# Tuning a nanobody against a Streptomyces MarR regulator

The starting design is a 118-residue nanobody directed at a MarR family transcriptional regulator from Streptomyces. All structures and outcomes here are computed predictions, and none comes from an assay.

Target sequence: MTGSASSQRAALENAVRLYGGYWDTVRGLHTLRDAGHEPQQKHTRRILRGLANDGLLVKVEDRPVRYRAVRTD

Starting nanobody: EVQLVESGGGVVQPGGSLRLSCAASGFTVSSYGLAWYRQAAGIERELIASILSSGSIYYVDSVKGRFTISRDNSENTMYLQMNSLRAEDTGLYYCARNNWFIDPTTYWGQGTLVTVSS

Structure prediction before any mutation:
Amino acid sequence: MTGSASSQRAALENAVRLYGGYWDTVRGLHTLRDAGHEPQQKHTRRILRGLANDGLLVKVEDRPVRYRAVRTD
Amino acid sequence: EVQLVESGGGVVQPGGSLRLSCAASGFTVSSYGLAWYRQAAGIERELIASILSSGSIYYVDSVKGRFTISRDNSENTMYLQMNSLRAEDTGLYYCARNNWFIDPTTYWGQGTLVTVSS
């Protein structure tokens, strides 16, 4: 199943909220593939950066970048 | 102590094959996400293949159909079988382990050099 850009963003956002923990491009790519998408590395990096800009992730490492999911109730 | 040691690199002609190994110690390979990265001169390391504890596998498009990632739990080792090698596959190949639950740090090996030239 191939999804649109907003579909892939929604899937990755849902996984970040549901599972928490640390996120990088590898986890993002596998998460999207397991959900039936065909993600590209560049787009997956962009989604993760967008989630960080939106406050759902916090960057905790650079080169390669890693994020920690922000806990919510 | 977590350690990753790559081996199997070398010089090969275009169209040739190599098998890289990533011997792990200090953890069980089947319990973690593992990946192969490569680094060409002047470029940051780029993900080329990865395998999760679930068995889920990812390849970048440029190697799909030519490279095969696998693991052997009894040897605690990950492999990268590289077929139909091209000049653009030349680079330093690293294996890496990610822990997405507890540890923010990626663990890296020292790398093994692959040179594809006639």

Numbering is sequential along each chain. The nanobody's CDR2 loop lies against the target helix carrying Leu29, His30 and Arg33, while CDR3 meets target Tyr22, Asp24, Val26, Arg27 and Arg66. Framework residues Glu44, Leu47 and Trp108 also make contact. Each step modifies the parent, meaning the best design so far, and is compared with it.

## Step 1: S54R/Y58F/P104E

In CDR2, Ser54 has no lasting contact, and Tyr58 rests on target Leu29, His30 and Arg33. In CDR3, Pro104 touches target Tyr22, and its backbone hydrogen-bonds to Arg66. The modelled interface improves greatly, and this variant becomes the parent.

Phe58 lies against target Leu29, His30 and Pro39, Glu104 keeps the backbone bond, and Arg54 finds no regular partner. Phenylalanine may suit that largely nonpolar patch, but this step cannot apportion credit.

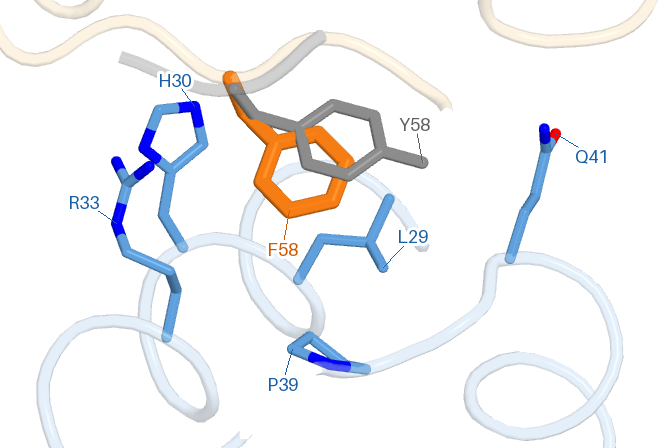
Y58F, with the old side chain gray, the new one orange, and target Leu29, His30, Arg33, Pro39 and Gln41 blue. Only one of the repeated predictions is pictured each time, with dashes for its possible hydrogen bonds; a bond that most other predictions lack is treated as absent in the text.

## Step 2: W100M/D103F/T105Q

Trp100 pairs backbones with target Tyr22, hydrogen-bonds to Asp24 and leans on Val26 and Arg27. Asp103 touches target Tyr22, and Thr105 hydrogen-bonds to target Glu61. The combination is predicted to be strongly deleterious. The nanobody cannot be placed reliably, possibly because it loses tryptophan's broad contacts, though any of the three could contribute.

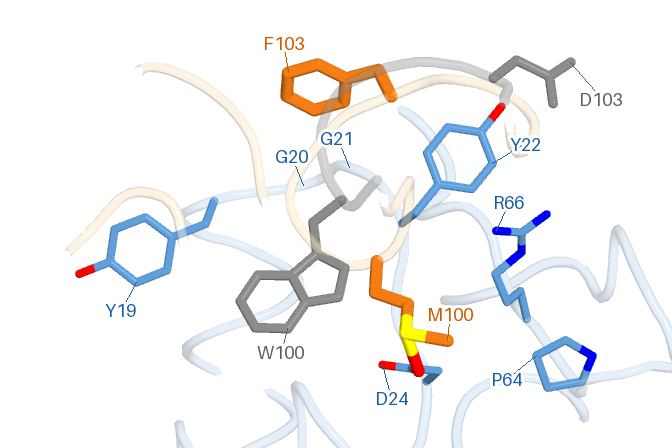
W100M and D103F, with target residues including Tyr22, Asp24 and Arg66.

## Step 3: T105K

Thr105, hydrogen-bonded to target Glu61, now changes alone. The modelled interface deteriorates. Lys105 only grazes target Glu61 and Arg66, so it seems to surrender a hydrogen bond without gaining a salt bridge.

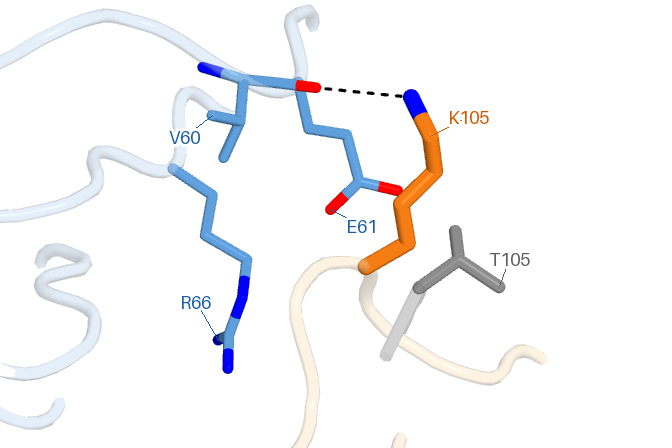
T105K beside target Val60, Glu61 and Arg66.

## Step 4: S50L/S56H/F58M

Ser50 touches target Val26 and hydrogen-bonds to His30, Ser56 bonds to target His30 and Arg33, and Phe58 covers target Leu29, His30 and Pro39. Replacing all three is predicted to be highly deleterious. No dependable binding arrangement emerges, perhaps because bulkier residues cannot reproduce the serines' close bonds to the helix.

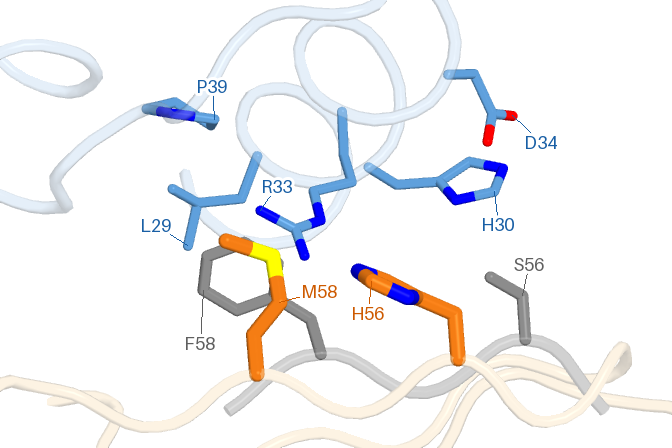
F58M and S56H with target Leu29, His30, Arg33, Asp34 and Pro39.

## Step 5: N99A/F101V/E104G

The backbones of Asn99 and Glu104 bond to target Arg66, while Phe101 brushes target Tyr22. The modelled interface deteriorates sharply, leaving the nanobody's placement uncertain. Backbone bonds depend on loop shape, which these smaller residues may collectively fail to hold.

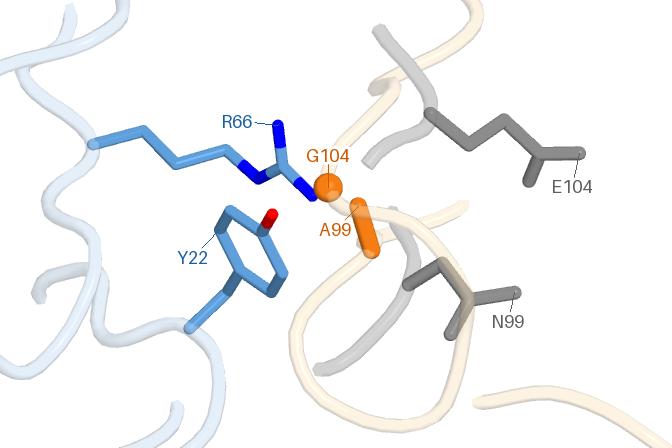
E104G and N99A laid onto the parent's pose, with target Tyr22 and Arg66.

## Step 6: N98R

Asn98 in CDR3 hydrogen-bonds to target Asp24. Arginine here is predicted to be deleterious. It forms salt bridges with target Asp24 and Glu61 but approaches the positive Arg66, and nanobody Thr105 and Thr106 lose their bonds to target Glu61. Those costs probably outweigh the new charge pairs.

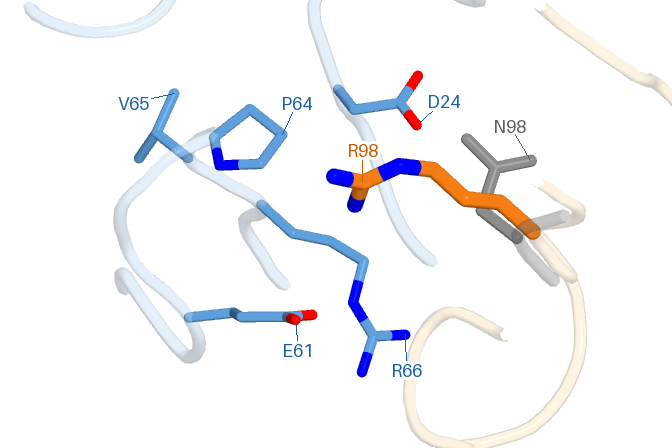
N98R among target Asp24, Glu61, Pro64, Val65 and Arg66.

## Step 7: I57N

Ile57 in CDR2 bonds to target Arg33 through its backbone. With asparagine, the modelled interface deteriorates severely. Asn57 scarcely reaches the target, Ser56 loses its bonds to target His30 and Arg33, and Ile102 loses its backbone bond to target Arg66. The isoleucine at 57 may help hold CDR2 in position.

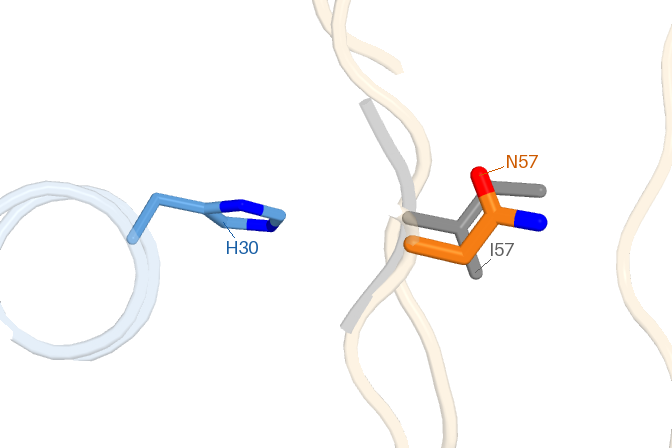
I57N near target His30.

## Step 8: I57L

The same Ile57, with its backbone bond to target Arg33, becomes leucine. This is predicted to be deleterious, though less so than asparagine. The bond survives, but Phe58 loses contact with target Pro39, suggesting that both hydrophobicity and branching matter here.

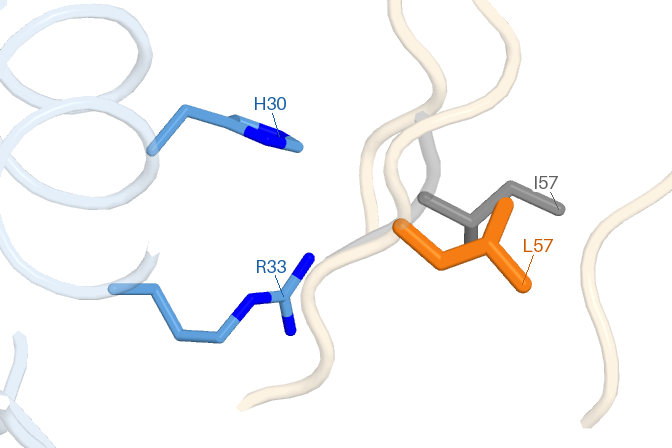
I57L with target His30 and Arg33.

## Step 9: F58Y

Phe58, lying against target Leu29, His30 and Pro39, reverts to tyrosine. The modelled interface deteriorates. Contact with target Pro39 and the bond from Ser56 to target Arg33 disappear, although Arg54 gains a salt bridge to target Asp34. The hydroxyl appears unwelcome, which supports a contribution from Y58F in step 1.

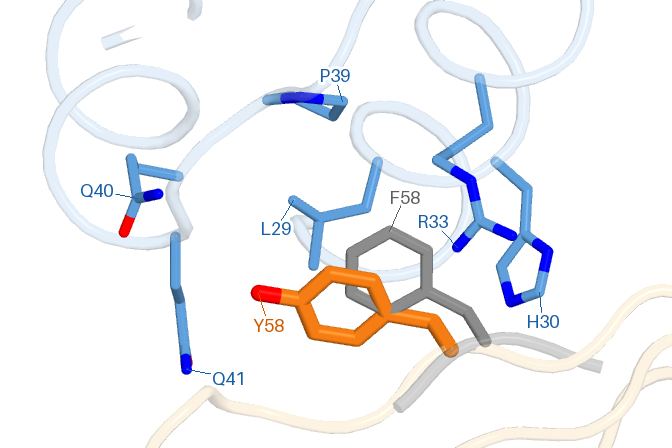
F58Y with target Leu29, His30, Arg33, Pro39, Gln40 and Gln41.

## Step 10: W100E

Trp100, which spans target Tyr22, Asp24, Val26 and Arg27, changes alone. Glutamate is predicted to be strongly deleterious, and no convincing complex forms. It probably both removes a broad packing surface and brings negative charge near target Asp24.

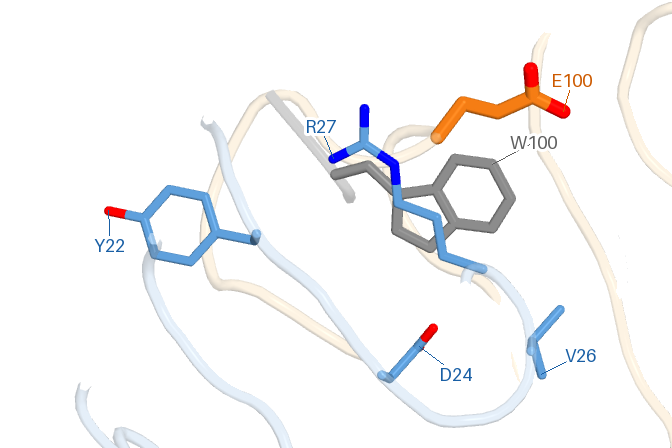
W100E laid onto the parent's pose, with target Tyr22, Asp24, Val26 and Arg27.

## Step 11: T105R

The parent, still the design from step 1, has Thr105 bonded to target Glu61. With arginine the modelled interface improves, and the substitution is carried forward.

Arg105 only skims target Glu61 and Arg66, while Trp100 gains a backbone bond to target Arg27. Lysine made similarly faint contacts, so neither charge alone nor the direct contacts explain arginine's advantage.

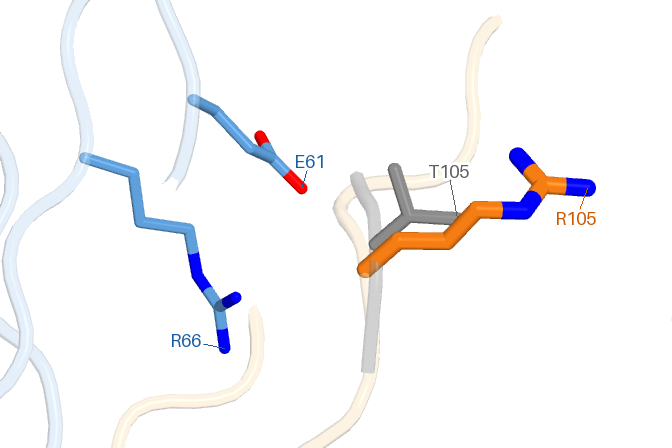
T105R beside target Glu61 and Arg66.

## Step 12: D103F

Asp103 in CDR3 sits against target Tyr22. Phenylalanine is predicted to be highly deleterious. It touches the same tyrosine, so the contacts leave the loss unexplained; the loop may need a small or polar residue here.

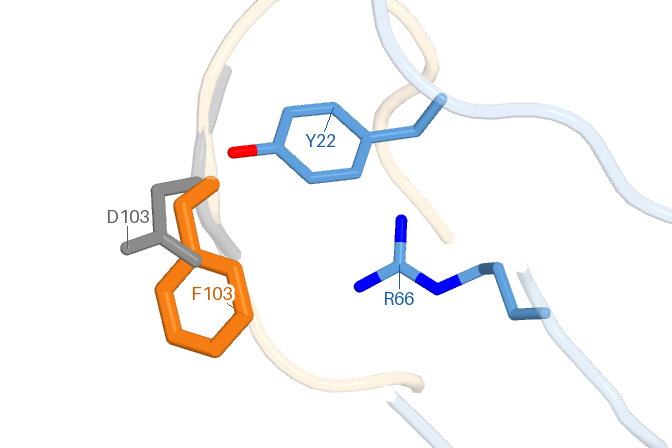
D103F with target Tyr22 and Arg66.

## Step 13: T106N

Thr106 in CDR3 hydrogen-bonds to target Glu61 through both backbone and side chain. The modelled interface deteriorates markedly. Asn106 merely brushes target Asp24, Glu61 and Arg66, and Trp100 loses its backbone bond to target Arg27. Threonine's hydroxyl likely offers a geometry that the longer amide cannot match.

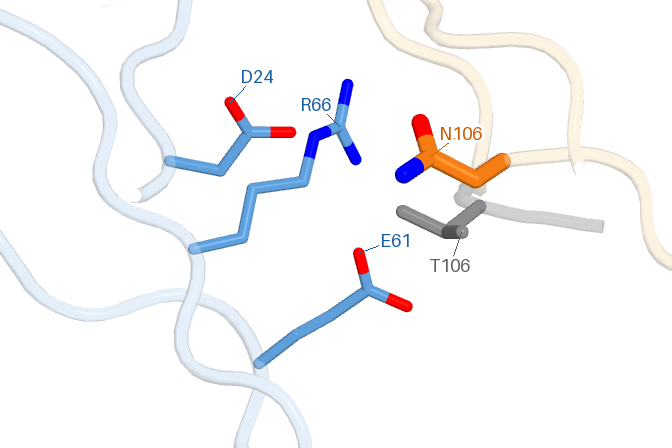
T106N with target Asp24, Glu61 and Arg66.

## Step 14: S56T/F58I/F101M

Ser56 bonds to target His30 and Arg33, Phe58 covers target Leu29, His30, Arg33 and Pro39, and Phe101 grazes target Tyr22 and Arg27. Together the substitutions are predicted to be strongly deleterious.

Thr56 loses the serine's bonds, Ile58 misses target Pro39, and Met101 remains peripheral. Nanobody Ser50, Ile57 and Trp100 also lose contacts. Added branching may unsettle CDR2, but no single substitution can be blamed.

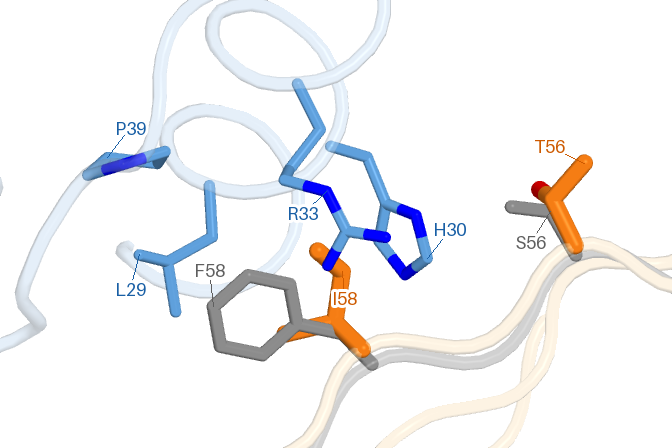
F58I and S56T with target Leu29, His30, Arg33 and Pro39.

## Step 15: N98L

In the current parent, Asn98 makes only glancing contact with target Asp24 and Val26. Leucine is predicted to be beneficial and is kept. It settles against target Val26, plausibly adding hydrophobic contact without the charge conflict that arginine brought.

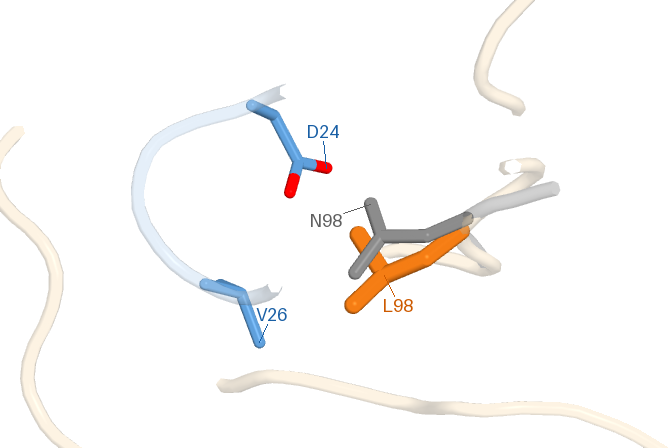
N98L beside target Asp24 and Val26.

## Step 16: G33D

Gly33 in CDR1 has no persistent contact with the target. Aspartate is predicted to be neutral, so the parent stands. Asp33 also stays clear of the target, which may explain the tolerance. Arg54 gains a salt bridge to target Asp34 and Trp100 presses against target Asp24, without net benefit.

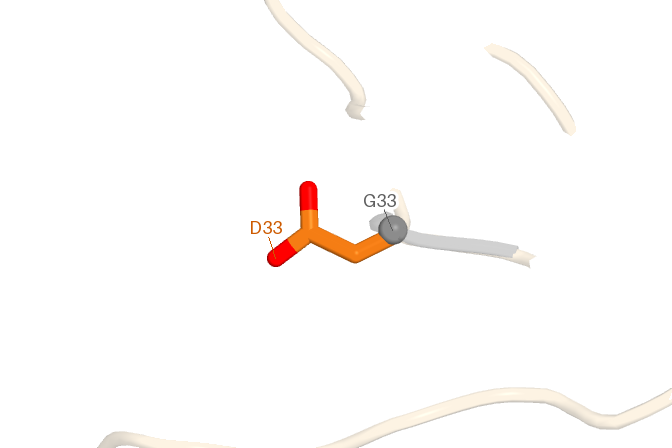
G33D, with no target residue close enough to be drawn.

## The resulting design

The best design is that of step 15, carrying S54R/Y58F/N98L/P104E/T105R. Its modelled interface is greatly improved over the start and is predicted with moderate confidence.

Final nanobody: EVQLVESGGGVVQPGGSLRLSCAASGFTVSSYGLAWYRQAAGIERELIASILSRGSIFYVDSVKGRFTISRDNSENTMYLQMNSLRAEDTGLYYCARLNWFIDERTYWGQGTLVTVSS

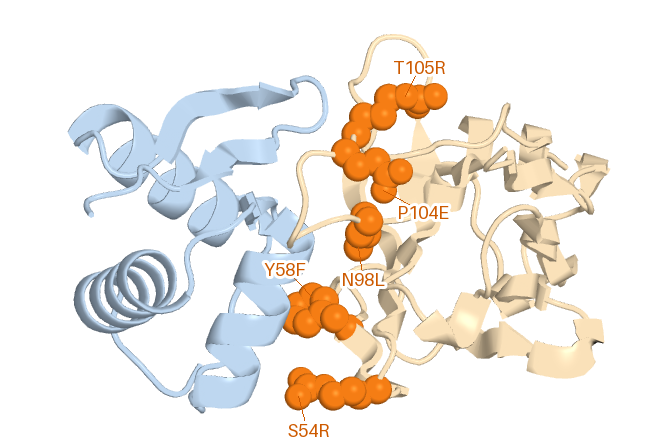
The final complex, with the target pale blue, the nanobody pale orange and side chains that differ from the start as orange spheres.

## What this target wants from a binder

Against the target helix bearing His30 and Arg33, the predictions favor small hydrogen-bonding residues at nanobody positions 50 and 56, although these were changed only in combinations. They also favor isoleucine at 57 and phenylalanine over tyrosine at 58.

In CDR3, they favor Trp100 across target Tyr22, Asp24, Val26 and Arg27, nonpolar Leu98 against target Val26, and Thr106 bonded to target Glu61, with the loop backbone holding target Arg66. Asp103 and Arg105 are preferred for less evident reasons. The framework contacts with target Gln41, Arg63 and Pro64 persist but were not varied.

The predictions argue against positive charge at nanobody position 98, an acid at 100, an aromatic ring at 103, and trimming several CDR3 side chains at once. A new salt bridge does not guarantee a predicted gain, and even conservative substitutions at 57, 58 and 106 can set the modelled interface back.